Editing a minibinder against a Blastopirellula protein

The target was a carboxypeptidase regulatory-like domain-containing protein from Blastopirellula, possibly just one domain of it.

Target sequence: MKTRKAVGLGLVALLIGTLGCTAERRLPDRIDVTGKVTLGGEPLPAGSISFSSEKDIADGMVASADIKDGQYAAKVPLGEKKVVIHSIIQTSDPAHEFMDLIPVQYNKKSTLTADVSVGNSEFDFHLTK

Starting binder sequence: SEEEIMRDVRRFVIIVLLYMRDSDDKEEVKKHALMLASEAINRNPEAAEIVKKILKEIFELLQ

Predicted complex (target, then binder):
């Protein structure tokens, strides 16, 4: 009598469970997103761009990239994103050591968006001063 | 690298401090700080503990 003779059935259930985990891989979690950024008609020389959703914020997965010579490349989770752009400079004025060259309508109060999906992964932003 | 971590943490702090100086809306600043913290952690997972400590300090100042 094996006082534990039901153990063999447990091993089969474990095998089925592991197969279920692999069946959920369908779309990439993140894709390559690229684009251009201009400010007042000129390529933004340096800055940063962020792509976020409420889920991305909660998960610690807010994507970002440096902007160099008006261009950026980032790996961004799929879905609708709010876009925030910054260009922080350091000044010689001790009362205003740092400032952001990007107007508030493109950072703190941004309404910029990007709907990131397979086949829709290039987003250009032409900002006014 | 440690240089990249410090650059990203420093940028996070500078942007939040600018918003705290320039905004009357504490909830708006808190929302932006959460986004920036999540960004910094995503870029540099090794910085998560220090970013979370800084974020806690920011939220205490914003009470």
């Amino acid at each position: 009598m094996k006082t534990r003779k039901a153990v063999g059935l447990g091993l089969v259930a474990l095998l089925i469970g592991t197969l279920g985990c692999t069946a959920e891989r369908r779309l990439p979690d993140r894709i390559d997103v690229t684009g251009k950024v201009t400010l007042g008609g000129e390529p933004l020389p340096a800055g940063s761009i962020s792509f976020s959703s409420e889920k991305d914020i909660a998960d610690g997965m807010v994507a970002s990239a440096d902007i160099k010579d008006g261009q950026y490349a980032a790996k961004v989770p799929l879905g609708e994103k709010k876009v925030v752009i910054h260009s922080i400079i350091q000044t010689s004025d001790p009362a205003h050591e740092f400032m952001d060259l990007i107007p508030v309508q493109y950072n703190k109060k941004s309404t910029l968006t990007a709907d990131v999906s397979v086949g829709n992964s290039e987003f250009d932003f032409h900002l006014t001063k | 690298s440690e240089e990249e971590i410090m650059r990203d943490v420093r940028r996070f702090v500078i942007i939040v401090l600018l918003y705290m100086r320039d905004s009357d809306d504490k909830e708006e600043v808190k929302k932006h700080a959460l986004m920036l913290a999540s960004e910094a952690i995503n870029r540099n997972p090794e910085a998560a503990e220090i970013v979370k400590k800084i974020l806690k300090e920011i939220f205490e100042l914003l009470q």

All structures and binding effects described here were predicted by computation, not measured in a laboratory.

The first mutant carried R11K, I15F and Y19W, all in the binder's first helix. R11 had formed a salt bridge with the target's D66, I15 had rested on its H86 and I88, and Y19 had lain against H86 and K108, hydrogen bonding to N107 and the K108 backbone. With these edits in place, predicted binding was far weaker than for the baseline, the best design so far. The binder shifted to another pose, and none of the new side chains held a steady contact. The larger rings may not have fitted around the target's H86.

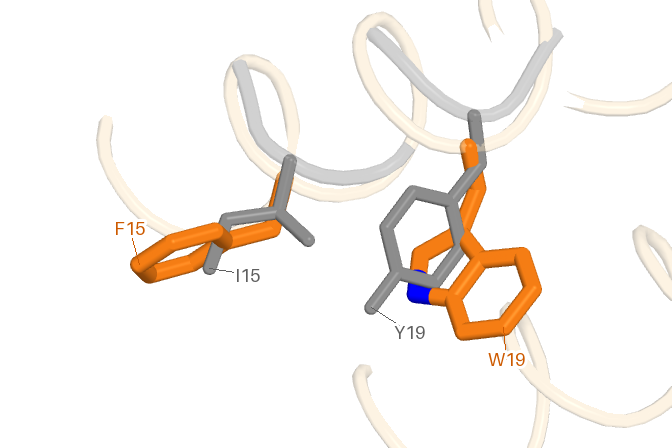
Y19W and I15F, with the old binder overlaid on the new pose and old side chains gray, new ones orange and target residues blue, though none is near enough to appear here. Each close-up shows one of several predicted models, with close polar atoms joined by dashes; the discussion ignores those that don't recur across predictions.

The next mutant combined R7Y in the first helix with L34I and M35V in the second. R7 had no stable partner, L34 grazed the target's I57, and M35 lay across its I57, V62 and V84. Relative to the baseline, this mutant was predicted to bind worse. Y7 only brushed the target's D66, I34 still grazed I57, and V35 kept I57 and V62 but lost V84. Valine may have been too short to span this hydrophobic patch.

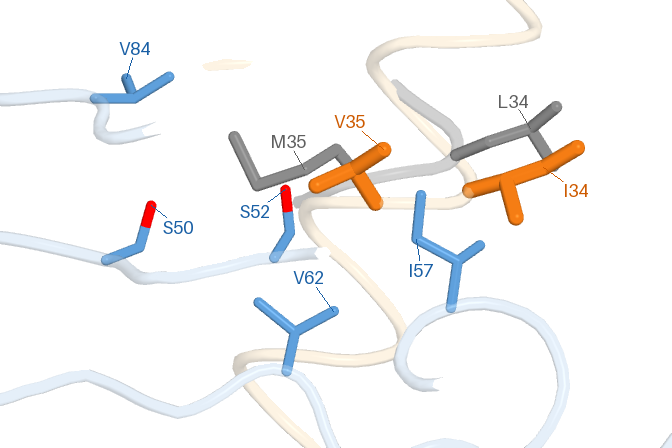
M35V and L34I near the target's I57, V62 and V84.

R7H, S23W and M35L came next. R7 was free of the target, S23 in the binder's loop skimmed the target's K108, and M35 covered the hydrophobic patch. Computed affinity decreased. H7 and W23 found no steady partner, while L35 touched the target's S52 and I57 but left V62 and V84. The binder's R11 also traded its salt bridge for a hydrogen bond to the target's S48. Branched leucine may have followed the surface less well than flexible methionine.

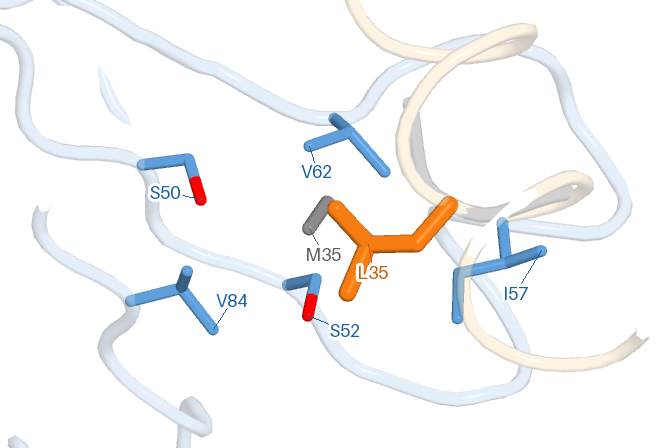
M35L beside the target's S52, I57, V62 and V84.

Another mutant carried R10K, N42L and R43K. R10 had leaned on the target's F98. At the end of the second helix, N42 had touched the target's M61 and V62 and hydrogen bonded to the V62 backbone, while R43 bonded to S64 and paired with D66. When these edits were introduced, predicted binding declined sharply. No reliable pose emerged, so the new contacts were unknown. Leucine's side chain cannot hydrogen bond as asparagine's does, which may have contributed.

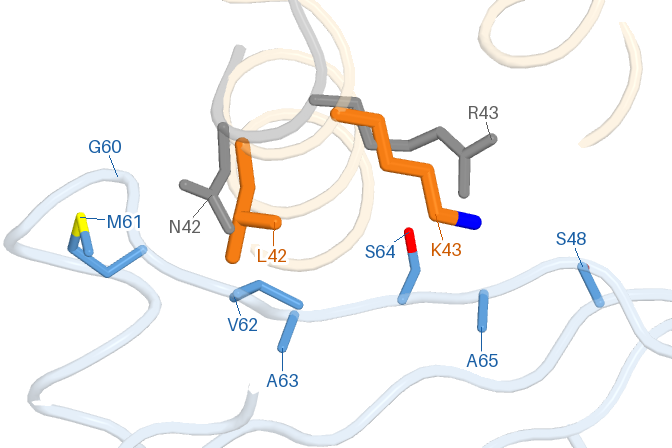
N42L and R43K overlaid on the earlier pose, near the target's M61, V62 and S64.

I15L and M35I exchanged hydrophobic residues, one facing the target's H86 and I88, the other its I57, V62 and V84. Applying them sent modelled binding far down. L15 kept the same partners, but I35 missed V84. The binder's Y19 and H32 also lost hydrogen bonds to the target's N107 and H86, respectively. Side-chain shape seemed to matter even when the chemistry was conserved.

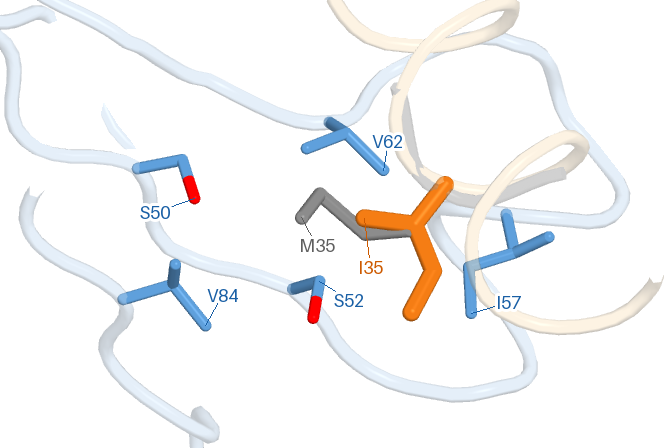
M35I facing the target's I57, V62 and V84.

R11S and I14L altered the first helix, where R11 paired with the target's D66 and I14 rested on its F98. The predictions suggested that this left the binder holding the target less tightly. L14 kept F98 and added I88, but S11 made no steady contact. Losing the long, charged side chain may have outweighed the extra packing.

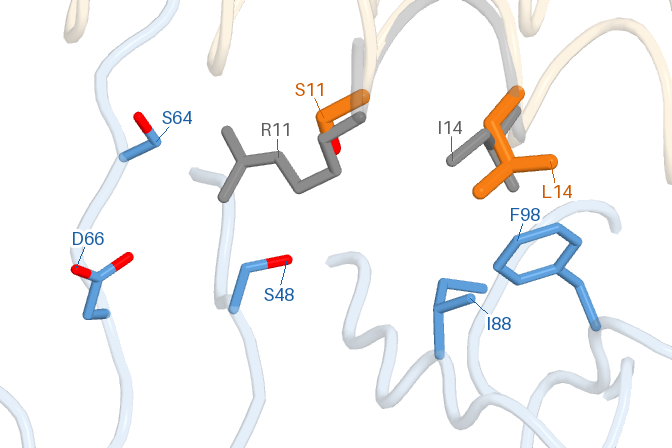
I14L and R11S with the target's D66, I88 and F98.

R10P and R43K replaced the arginine against the target's F98 and the one bonded to its S64 and D66. With them in place, predicted binding was weaker than for the baseline. P10 lost F98, and K43 only brushed S64 and D66. Proline tends to disrupt helices, and lysine has fewer ways to hydrogen bond than arginine, so either could have been responsible.

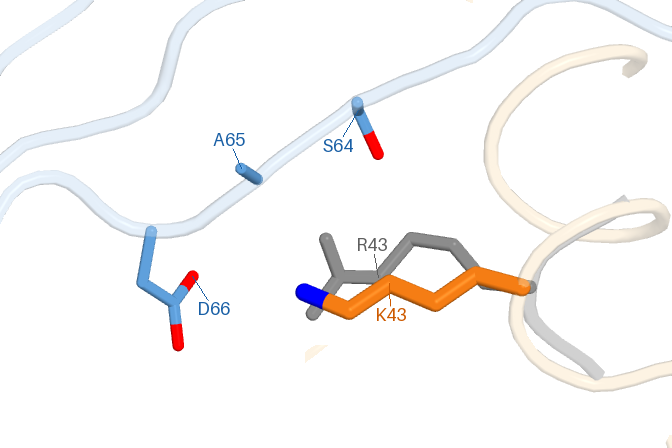
R43K beside the target's S64 and D66.

I15Y, Y19F and R21A followed. I15 had sat on the target's H86 and I88, Y19 had bonded to N107 and the K108 backbone, and R21 had lightly touched A95, H96 and F98. This mutant was expected to bind much worse than the baseline. Y15 kept the old partners and gained a hydrogen bond to the target's S48, but F19 retained only packing against K108, and A21 had no steady contact. The missing hydroxyl at 19 or the extra bulk at 15 may have been costly.

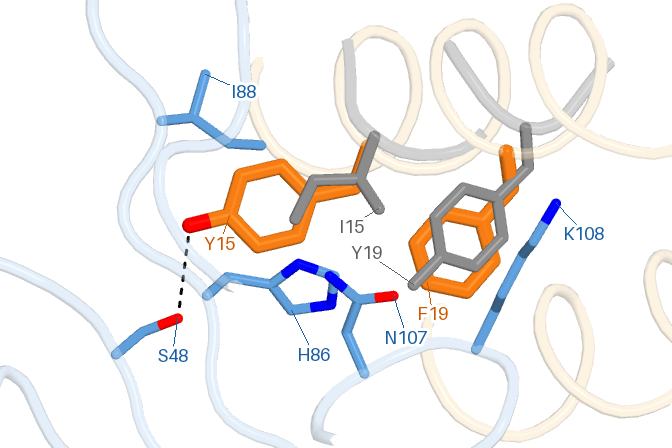
Y19F and I15Y near the target's S48, H86, I88, N107 and K108.

The next mutant carried Y19E, E28Q and R43L. Y19 had lain against the target's H86 and K108, E28 in the second helix had skimmed its K108 and K109, and R43 had bonded to S64 and D66. Computed affinity decreased greatly. The pose changed, E19 and Q28 had no lasting contacts, and L43 just grazed the target's V62 and S64. Removing a ring and a salt bridge at opposite ends of the interface probably unseated the binder.

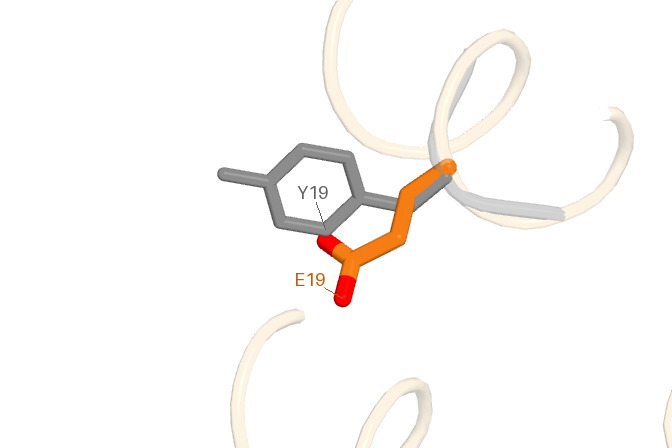
Y19E, with the old binder overlaid on the new pose and no target residue near enough to draw.

R10M, M35I and E39Q changed the residues on the target's F98, on its hydrophobic patch, and on its V62 and S64, where E39 also hydrogen bonded to the serine. Once they were introduced, predicted binding declined. The binder settled differently, with M10 off the target, I35 against the target's A46 and D66, and Q39 bonded to D66. These contacts apparently made a poor substitute for the original site.

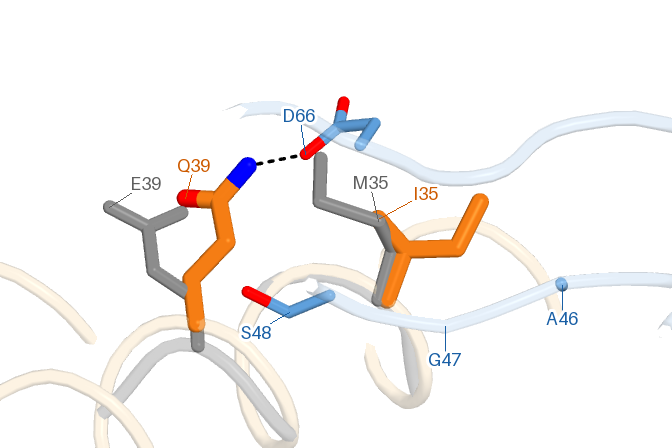
M35I and E39Q near the target's A46 and D66, with the old binder overlaid on the new pose.

R11Q, N42Q and R43K replaced the arginines paired with the target's D66 and the asparagine bonded to its V62 backbone. With these applied, modelled binding went down steeply. Q11 only skimmed the target's S48, K43 kept the salt bridge but not the S64 bond, and Q42 touched M61 alone. The binder's S38 also lost its hold on the target's D56, I57 and G60. Glutamine, a carbon longer than asparagine, may have pushed the helix off this stretch.

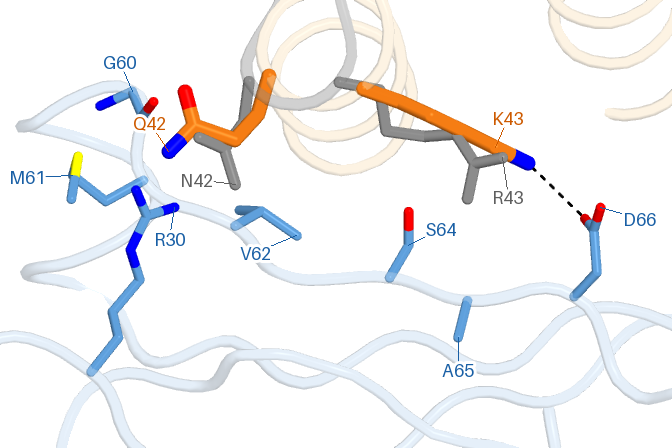
N42Q and R43K near the target's M61, V62, S64 and D66.

L18D, L34I and N42W were then combined. L18 had nestled against the target's F98 and M99, L34 had grazed I57, and N42 had fitted against M61 and V62. In the predictions, the binder held the target far less tightly. No dependable pose was found. A charge against hydrophobic residues and a bulky ring in asparagine's place were both plausible causes.

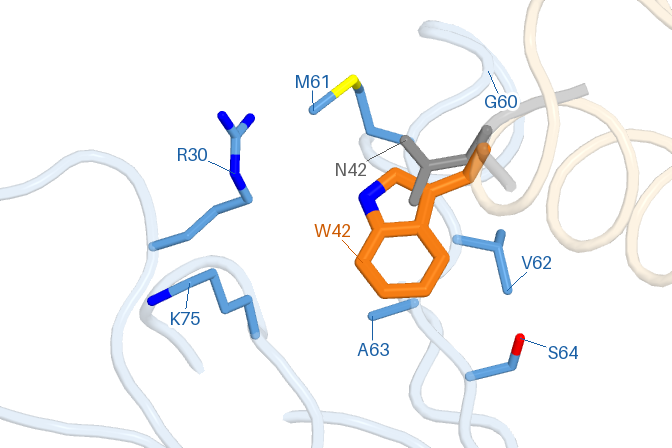
N42W overlaid on the earlier pose, near the target's G60, M61 and V62.

R7Q and L36V edited each helix at a position with no steady target contact. With them in place, predicted binding was much weaker than for the baseline. Neither new residue engaged the target, yet the binder's R11 lost the target's D66, and its I15 lost I88. The contacts did not explain so large a drop, though valine, which suits helices less than leucine, might have disturbed the fold.

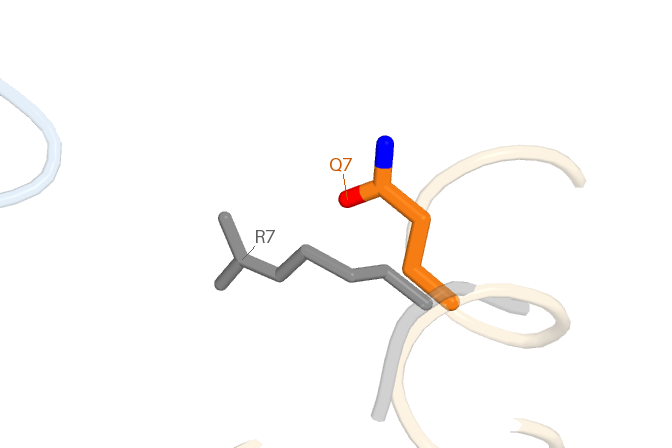
R7Q, with the old binder overlaid on the new pose and no target residue within drawing range.

M35N alone replaced the methionine lying across the target's I57, V62 and V84. Relative to the baseline, it was predicted to bind worse. N35 hydrogen bonded to the target's S52 and kept I57 and V62, but missed V84, and the binder's Y19 and H32 lost hydrogen bonds. Every replacement tried at 35 had lacked the V84 contact, suggesting that methionine's reach mattered more than a new polar bond.

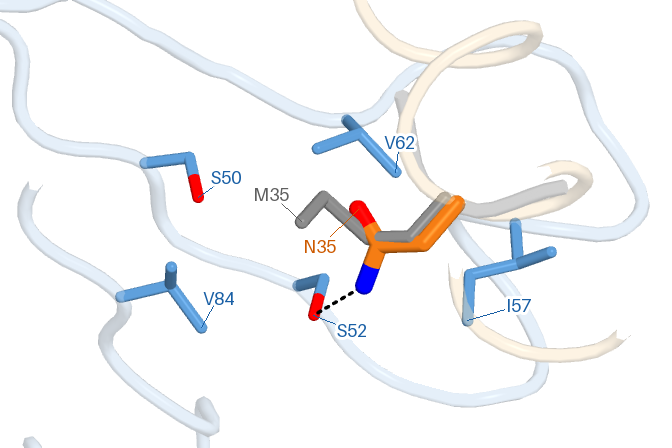
M35N among the target's S52, I57, V62 and V84.

E2L and H32N came next. E2, at the start of the first helix, had no steady contact, while H32 in the second touched the target's V84 and hydrogen bonded to its H86. Computed affinity increased, and this mutant became the baseline. L2 stayed clear of the target. N32 lay against the target's K108 and bonded to its backbone, while the binder's Y19 gave up its bonds to that backbone and N107. The compact amide may have suited this loop better, although E2L could also have contributed.

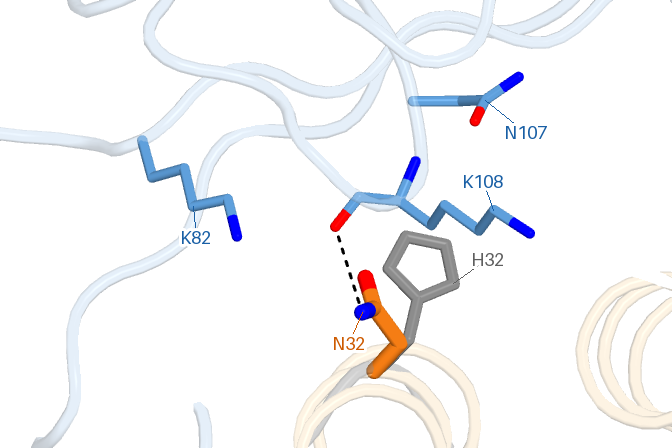
H32N near the target's K82, N107 and K108.

L18I edited a first-helix residue that, in the new baseline, rested on the target's F98. When it was introduced, predicted binding improved, and the edit was kept. I18 touched the target's I88, F98 and M99. The binder's R21 gained a hydrogen bond to the F98 backbone, and its E28 settled against the target's K108. Branching nearer the backbone probably fitted this hydrophobic surface more snugly.

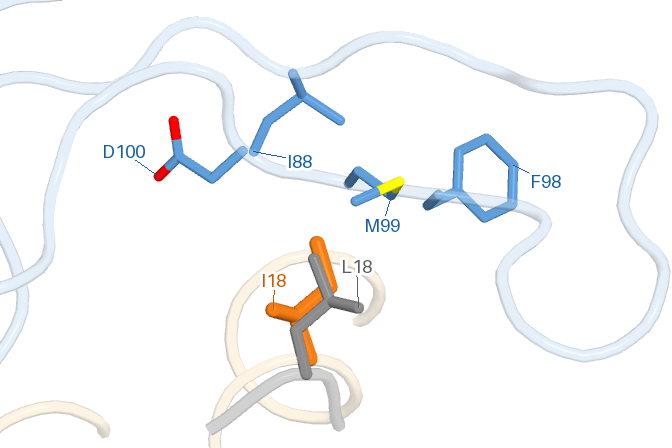
L18I against the target's I88, F98 and M99.

E28A shortened a glutamate that now lay against the target's K108 and K109 and formed a salt bridge with K109. With this edit applied, modelled binding went far down. A28 had no steady contact, and the binder's Y19 regained its bond to the target's K108 backbone without making up the loss. The lysine pair likely needed glutamate's charge, its length or both.

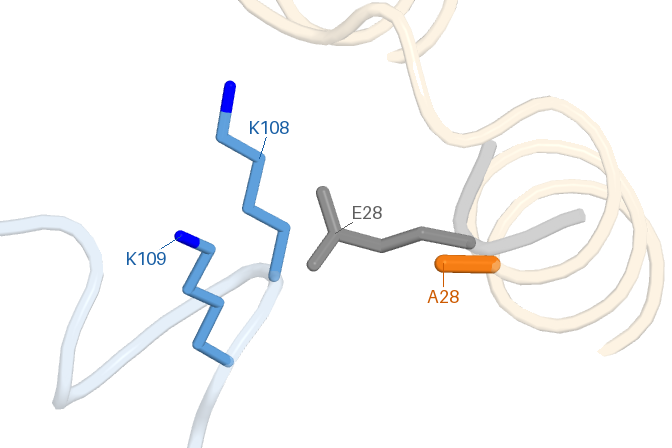
E28A facing the target's K108 and K109.

E4K and V9I in the first helix joined K31Y in the second, all at positions without steady target contacts. By prediction, they left the binder holding the target more tightly, and they were kept. K4 and I9 stayed off the target, but Y31 lay on the target's I57 and hydrogen bonded to E54, and the binder's M35 gained contact with the target's K82. Tyrosine, offering both a ring and a hydroxyl, was the likeliest contributor, though it was not tested alone.

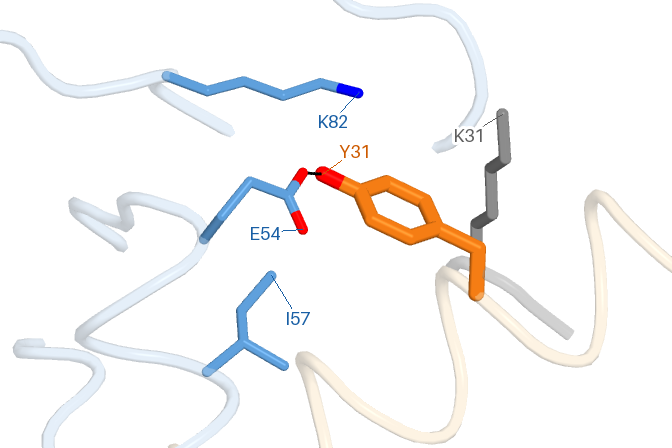
K31Y with the target's E54, I57 and K82.

The best design carried E2L, E4K, V9I, L18I, K31Y and H32N, and was predicted to bind far better than the start, with a confidently modelled interface.

Final binder sequence: SLEKIMRDIRRFVIIVLIYMRDSDDKEEVKYNALMLASEAINRNPEAAEIVKKILKEIFELLQ

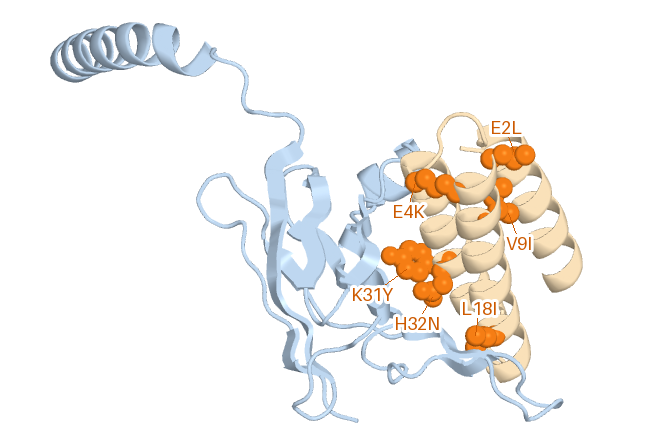
The final complex, with the target pale blue, the binder pale orange and the changed side chains as orange spheres.

Against this target, the predictions favored hydrophobic packing bordered by well-fitted polar contacts. On the binder's first helix, they favored isoleucines at 14, 15 and 18 against the target's H86, I88, F98 and M99, and tyrosine at 19 against H86 and K108. On the second, they favored a long, flexible methionine at 35 across the target's I57, V62 and V84, with tyrosine at 31 reaching E54. Glutamate at 28 and asparagine at 32 suited the target's K108 and K109 loop. The binder's S38, E39 and N42 supplied hydrogen bonds along the target's stretch from D56 to S64, while arginines at 11 and 43 met its S48, S64 and D66.

The predictions most directly disfavored alanine at 28 and asparagine at 35. Less certainly, since these edits came in combination, they argued against branched residues at 35, aromatic rings at 15, a negative charge at 18, anything larger than asparagine at 42, and replacing Y19 or the arginines at 10, 11 and 43.